Designing a minibinder against a Rieske domain protein

The target is a Rieske domain-containing protein from Spirochaetaceae. All structures and binding outcomes described here are computed, not measured.

Target sequence: MGLLGKKKKPEWVRVASVDDFHRSTMVKVGKHEYALYKLDDGFFCTQNSCSHEYSPLSEGIVMGDEVFCEKHGSRFNIKSGRVVNLPATEDIKTFDVKLEGSDIFIFVPPA

Starting binder, 93 residues: SDREIAESLYLTFEGYALMIGQKVVRGREFKERSIRNGKQALRELRKNPKEAEKVRIKAGGKVYTVEEVINMSKEEFVKLARDMYEDYLRANQ

The two are predicted to dock like this:
């Protein structure tokens, strides 16, 4: 795969504290952006870009387990990554999240 | 299919309505833009009259047509949106 891209294996990366945000925020690992969500039953993580066109999902409105991209009117299920409605047609990536104390880790290629 | 497109447009309208009904206040311009975009989704749905006539917009124990919602005043739409959001909360408890 990557000659110069040595991010072959995901690992747990600390990205935030539980106290850093209210409902959602953007976090970076290297040059990649992720959306991090605080839902009623835990923390979840997706890619930060809407699959239709670039629009940061971290700036979208969280409604239950879905994020709504107001720019284009598509929803995605935060837990499964499944696209709910047009104009987006492709699912978004999700990433595992764990907590250690108040520290939030995501399972992604390191920087 | 025509049915899948209509369902998708309904969900876009619903997203904007629930956003307004949640009272996520970003000021008058955000609210007005959201009303406009929600109605526009219904106007796109209306372009397929066979699918549009099947749509029942339910809120607060009342049922509305696509045309009725498109023609609502801003204040009427906000009330509809609040009713839809309260129904949504009940359904997800």
């Amino acid at each position: 795969m990557g000659l110069l891209g040595k991010k072959k294996k995901p690992e747990w990366v600390r990205v935030a504290s539980v106290d850093d945000f209210h409902r959602s925020t953007m976090v970076k690992v290297g040059k990649h952006e992720y959306a991090l969500y605080k839902l009623d039953d835990g923390f979840f993580c997706t890619q930060n870009s809407c699959s239709h066109e670039y629009s940061p999902l971290s700036e979208g409105i969280v409604m239950g387990d879905e994020v709504f991209c107001e720019k284009h009117g598509s929803r995605f299920n935060i837990k499964s990554g499944r696209v709910v409605n047009l104009p987006a047609t492709e699912d978004i990536k999700t990433f595992d999240v764990k907590l250690e104390g108040s520290d939030i880790f995501i399972f992604v290629p390191p920087a | 299919s025509d049915r899948e497109i209509a369902e998708s447009l309904y969900l876009t309208f619903e997203g904007y309505a629930l956003m307004i009904g949640q009272k996520v206040v970003r000021g008058r311009e955000f609210k007005e833009r959201s009303i406009r975009n929600g109605k526009q989704a219904l106007r796109e749905l209306r372009k397929n009259p066979k699918e549009a006539e099947k749509v029942r917009i339910k809120a607060g124990g009342k049922v509305y047509t696509v045309e009725e919602v498109i023609n609502m005043s801003k204040e009427e739409f906000v009330k509809l949106a609040r009713d839809m959001y309260e129904d949504y909360l009940r359904a997800n408890q």

The site includes a hydrophobic strand surface formed by the target's Ile61, Met63 and Phe68, along with Arg75 and the neighboring Glu70, Gly73, Asn85 and Leu86. The starting binder meets it mainly through helix 1. Each step mutates the current lead, the best design so far, and is judged against it.

Step 1. How does Y16R, in helix 1, compare with the starting design? Prediction: It ranks lower. The binder's Tyr16 rests against the target's Phe68 and Glu70 and hydrogen-bonds to the Glu70 backbone, whereas the arginine variant cannot be placed reliably. A flexible, charged chain is probably a poor substitute for a flat ring here.

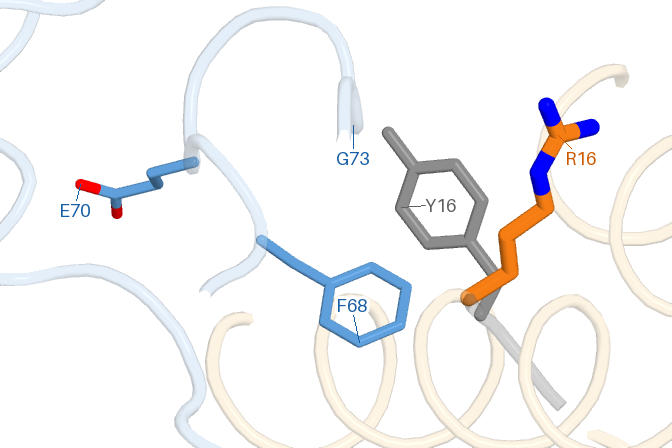
Y16R near the target's Phe68, Glu70 and Gly73, with the old side chain gray, the new one orange and target residues blue. Each close-up shows one of several predicted models, with close polar atoms joined by dashes; the text goes by what most predictions agree on, which may be fewer bonds.

Step 2. What follows from T12L/Y16N, both in helix 1? Prediction: Predicted affinity is lower, and the binding mode is uncertain. Leucine lacks the hydroxyl that lets the binder's Thr12 hydrogen-bond to the target's Asn85 and Gly73 backbone, and asparagine lacks the ring of Tyr16. Either loss could be responsible.

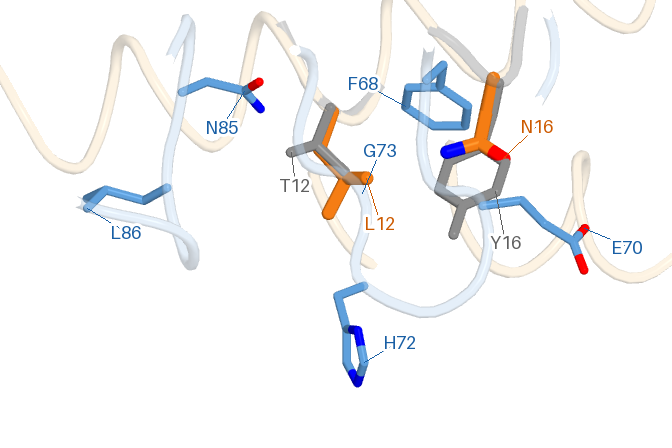
T12L/Y16N overlaid on the earlier pose, with the target's Phe68, Glu70, Gly73 and Asn85.

Step 3. What does S8T do, early in helix 1? Prediction: The design ranks far lower. The binder's Ser8 touches the target's Leu86 and hydrogen-bonds to its backbone. Threonine keeps a hydroxyl but gives no dependable complex, suggesting that its extra methyl group is hard to accommodate.

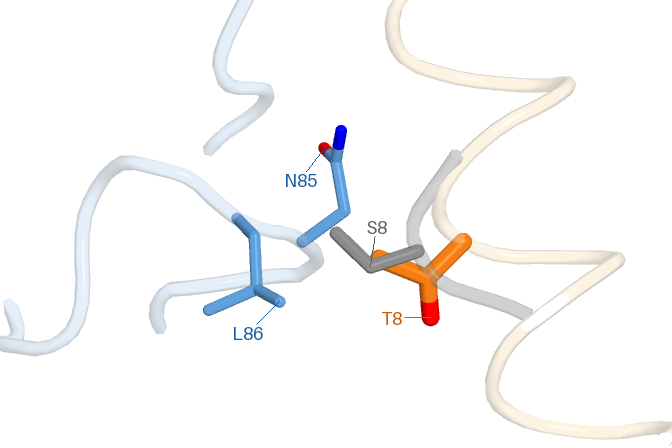
S8T beside the target's Asn85 and Leu86.

Step 4. How does S8I fare at the same position? Prediction: Predicted affinity is much lower, with no trustworthy placement. Isoleucine removes the serine hydroxyl and, like threonine, branches next to the backbone. Both results fit a preference for a small, unbranched residue.

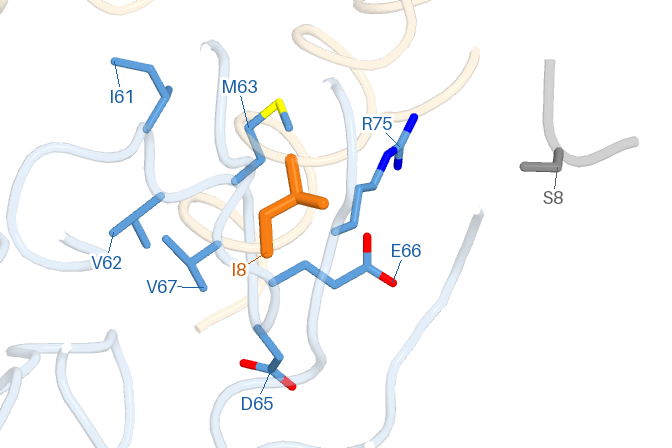
S8I overlaid on the earlier pose, with the target's Ile61, Met63, Glu66 and Arg75.

Step 5. What happens with M19H/N37R, in helices 1 and 2? Prediction: The modelled interface improves, and this becomes the current lead. His19 keeps methionine's contacts with the target's Phe68 and Glu70 but gives up Ile61. Where Asn37 has no lasting partner, the longer Arg37 reaches the backbone of the target's Lys71 with a hydrogen bond. The binder also gains hydrogen bonds from Tyr16 to the Gly73 backbone and from Ser34 to Glu70, and its Tyr85 meets Ile61. Better anchoring on the target's loop may explain the gain, though neither mutation can be credited alone.

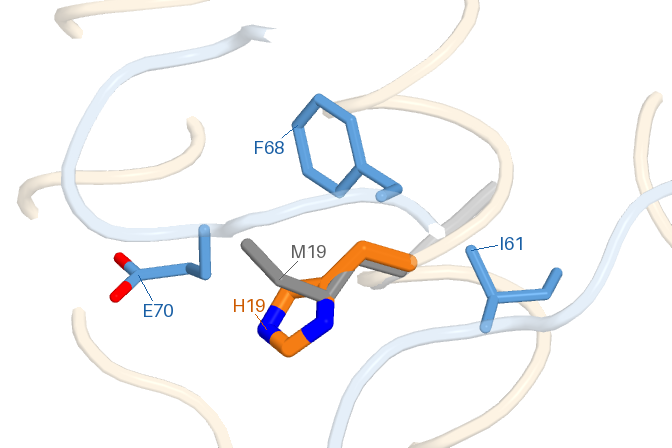
M19H, with the old binder overlaid on the new pose, near the target's Ile61, Phe68 and Glu70.

Step 6. What is the effect of Q22N, in helix 1? Prediction: It ranks far lower. The binder's Gln22 lies against the target's Ile61, while the asparagine variant finds no convincing fit. The amide is conserved, so the shorter reach is a plausible cause.

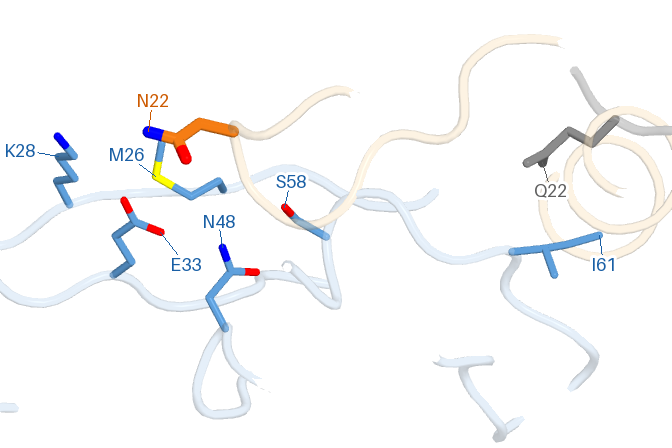
Q22N overlaid on the earlier pose, with target residues including Met26, Ser58 and Ile61.

Step 7. How does L11G/Y16H/Q22M/Y85L, in helices 1 and 5, perform? Prediction: The modelled interface deteriorates severely, leaving no reliable arrangement. In the current lead, Leu11 contacts the target's Arg75 and Asn85, Tyr16 holds the Glu70 loop, and Gln22 and Tyr85 touch Ile61. Glycine may also loosen the helix, but the four effects cannot be separated.

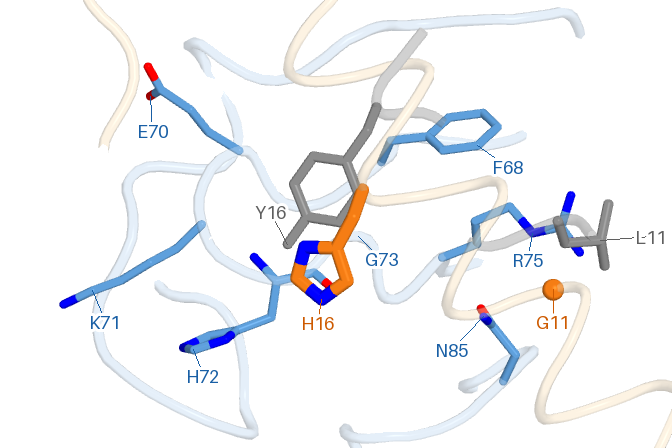
L11G/Y16H with the target's Phe68, Glu70, Gly73, Arg75 and Asn85.

Step 8. Where does E14L/H19L/K23Y/S34Q, in helices 1 and 2, rank? Prediction: About level, so the current lead stays. Leu14 trades a salt bridge to the target's Arg75 for contact with Met63, and Leu19 touches Ile61 instead of Phe68. Tyr23 loses a faint contact with the target's Glu59, and Gln34 only grazes Glu70, which Ser34 hydrogen-bonds. The binder's Leu11 and Thr12 lose hydrogen bonds too. New hydrophobic packing may offset these polar losses.

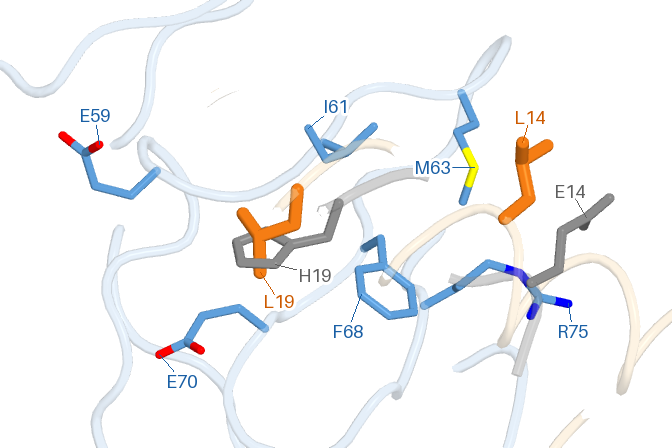
E14L/H19L with the target's Ile61, Met63, Phe68, Glu70 and Arg75.

Step 9. What comes of G15W, within helix 1? Prediction: Predicted affinity is far lower. The binder's Gly15 lightly brushes the target's Ile61, Phe68 and Arg75, and with tryptophan no credible complex emerges. The helix probably passes too close to the strands to admit a large ring.

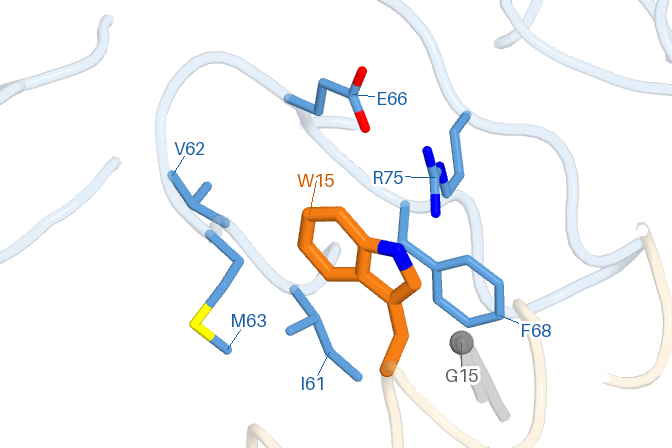
G15W among the target's Ile61, Met63, Phe68 and Arg75.

Step 10. What does D83E do, in helix 5? Prediction: It ranks higher and is carried forward. Neither aspartate nor glutamate makes a persistent contact with the target, so the contacts do not explain the gain.

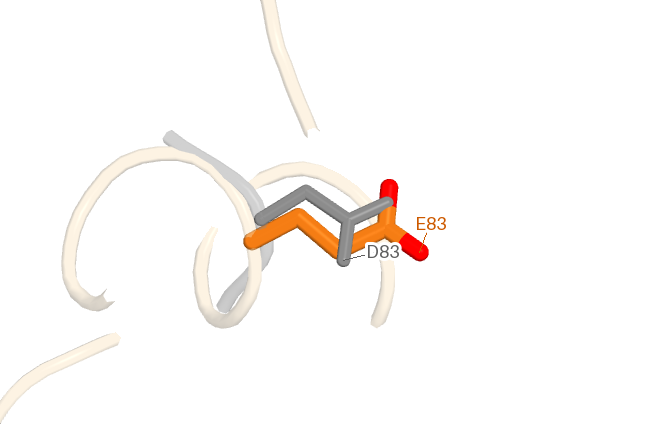
D83E, with no target residue near enough to draw.

Step 11. How does L18E, in helix 1, fare? Prediction: The modelled interface deteriorates sharply. The binder's Leu18 sits against the target's Met63, whereas the glutamate variant has no well-defined placement. Burying a charge on this hydrophobic surface is likely to be costly.

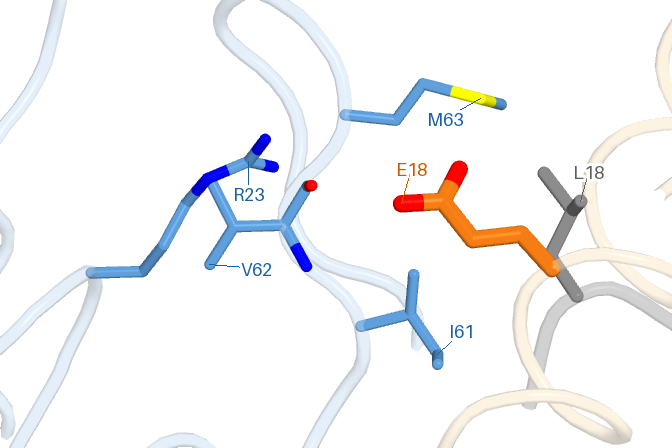
L18E near the target's Arg23, Ile61, Val62 and Met63.

Step 12. What follows from the charge reversal E14K, in helix 1? Prediction: Predicted affinity is higher, making this the current lead. Glu14's salt bridge to the target's Arg75 gives way to Lys14 lying against Met63, perhaps through its hydrocarbon stem. The binder's Leu11 loses its hydrogen bond to Arg75 and its contact with Asn85, and Thr12 loses its bond to Gly73. These interactions appear dispensable, although the contacts alone do not fully explain the improvement.

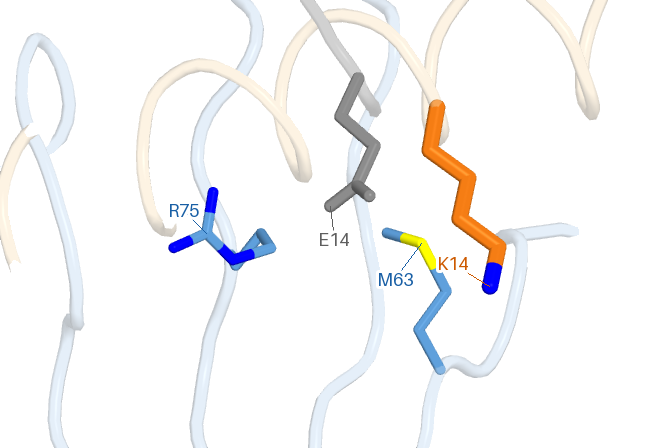
E14K with the target's Met63 and Arg75.

Step 13. What is the effect of Y88F, in helix 5? Prediction: The ranking is essentially unchanged, and tyrosine stays. The binder's Tyr88 leans on the target's Arg23 and hydrogen-bonds to the Val62 backbone. Phenylalanine, lacking the hydroxyl, only skims Arg23, Ile61 and Val62, so that bond seems to add little at this stage.

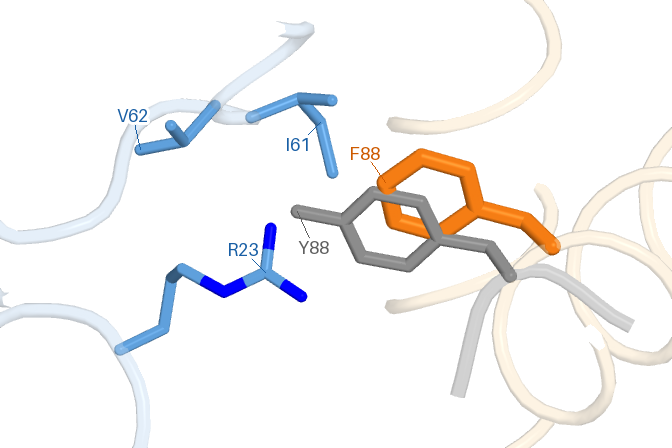
Y88F beside the target's Arg23, Ile61 and Val62.

Step 14. How does L9V/K14L, in helix 1, compare? Prediction: Predicted affinity is about the same, and neither mutation is kept. Binder position 9 has no regular partner before or after, and Leu14 meets the target's Met63 as lysine does. This suggests that position 14 does not require a positive charge.

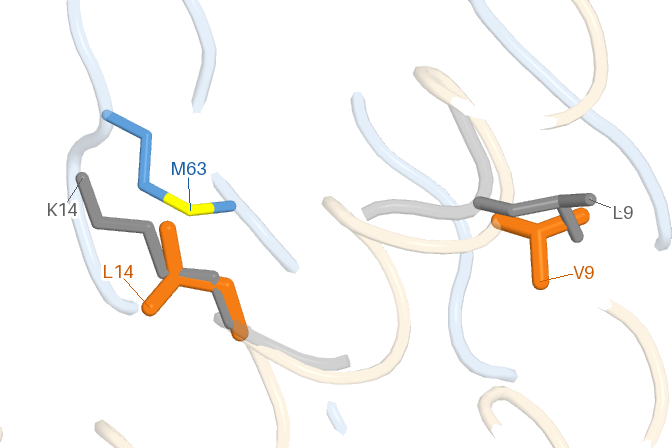
L9V/K14L with the target's Met63.

Step 15. What happens with H19V/Q22W, late in helix 1? Prediction: It ranks much lower. The binder's His19 and Gln22 contact the target's Glu70 and Ile61, respectively, and the variant cannot be positioned with confidence. Valine's low helix propensity or tryptophan's bulk could be to blame.

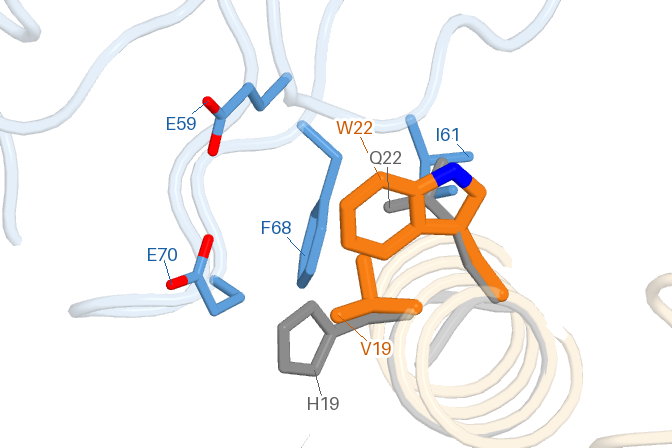
H19V/Q22W overlaid on the earlier pose, with the target's Glu59, Ile61, Phe68 and Glu70.

Step 16. Where does L11Q/R82K, in helices 1 and 5, rank? Prediction: Roughly even with the current lead, which is retained. Gln11 lies along the target's Arg75 as Leu11 does, and binder position 82 stays out of steady contact. Position 11 apparently accepts a polar side chain as well as a hydrophobic one.

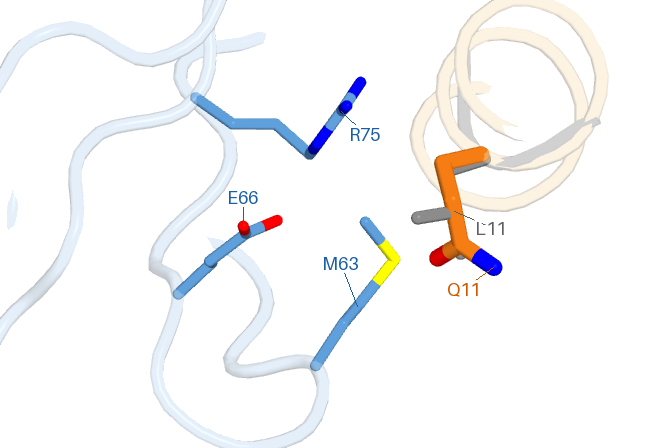
L11Q near the target's Met63, Glu66 and Arg75.

Step 17. How does G15W/H19R, in helix 1, perform? Prediction: Predicted affinity falls steeply, and no clear binding mode remains. In the current lead, Gly15 just reaches the target's Ile61, Met63 and Phe68, and His19 touches Glu70. Tryptophan alone causes a large drop in step 9, so this says little about arginine.

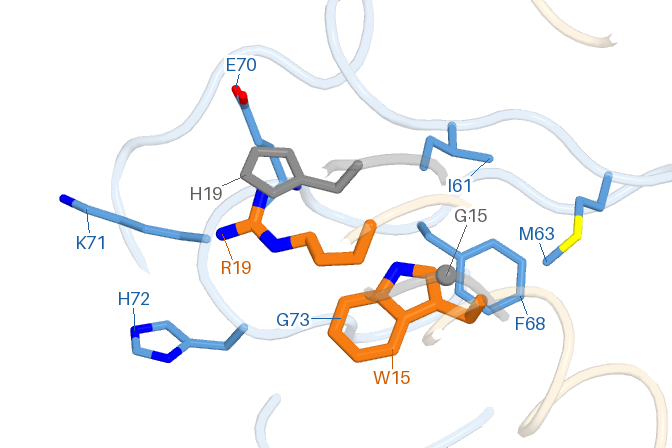
G15W/H19R with the target's Ile61, Met63, Phe68 and Glu70.

Step 18. What comes of G15L, in helix 1? Prediction: It ranks far lower. Leucine turns glycine's light touch into packing with the target's Ile61, Met63, Phe68 and Arg75. The binder's Gln22 also gains a hydrogen bond to the Glu59 backbone, and its Tyr85 meets Ile61. However, Tyr16 loses both its packing and its hydrogen bond with the target's Gly73. Bulk at position 15 may shift the helix, so added contacts need not mean a better fit.

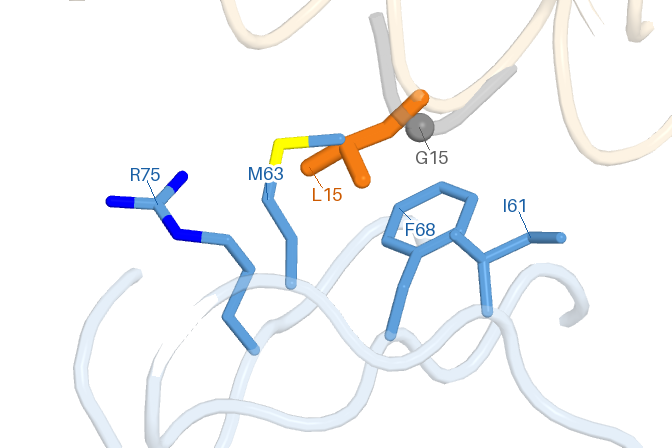
G15L among the target's Ile61, Met63, Phe68 and Arg75.

Step 19. What does D2E/Q22R/R28E/N48L do, with two mutations in helix 1 and two in loops? Prediction: The modelled interface improves, and all four are kept. Arg22 preserves glutamine's contact with the target's Ile61 and adds hydrogen bonds to the Glu59 and Gly60 backbones. The backbones of the binder's Ser8 and Tyr88 gain bonds to Arg75 and Arg23, respectively. Binder positions 2, 28 and 48 have no sustained target contact before or after, which makes Arg22 the likeliest contributor, though it is not tested alone.

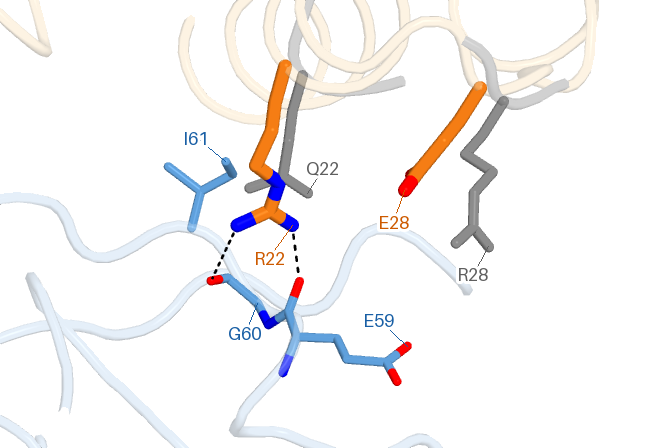
Q22R/R28E with the target's Glu59, Gly60 and Ile61.

The best design overall comes from step 19 and carries D2E/E14K/M19H/Q22R/R28E/N37R/N48L/D83E. It ranks far higher than the start, and its interface is predicted with confidence.

Final sequence: SEREIAESLYLTFKGYALHIGRKVVRGEEFKERSIRRGKQALRELRKLPKEAEKVRIKAGGKVYTVEEVINMSKEEFVKLAREMYEDYLRANQ

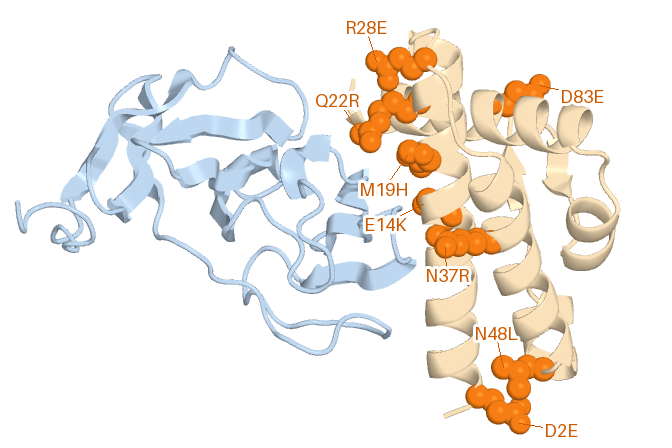
The final complex, with the target pale blue, the binder pale orange and side chains that differ from the start as orange spheres.

What does this target want from a binder? The predictions favor a helix lying close against the target's Ile61, Met63 and Phe68, with glycine at binder position 15 to allow the approach and a hydrophobic Leu18 to cover Ile61 and Met63. They favor a small Ser8, which ends up bonded to the target's Arg75, and an aromatic Tyr16 that meets Phe68 and hydrogen-bonds to the Glu70 and Gly73 backbones.

Around this core, the favored design uses long hydrogen-bond donors to reach the target's backbone: Arg22 for Glu59 and Gly60, and Arg37 for Lys71, each introduced alongside other mutations. The binder's Tyr88 and Asn92 engage the target's Arg23. There appears to be latitude for leucine or glutamine at position 11, lysine or leucine at 14, histidine or possibly leucine at 19, and tyrosine or phenylalanine at 88. The predictions argue against threonine or isoleucine at 8, bulk at 15, replacing the tyrosine at 16, a negative charge at 18 and a shortened side chain at 22.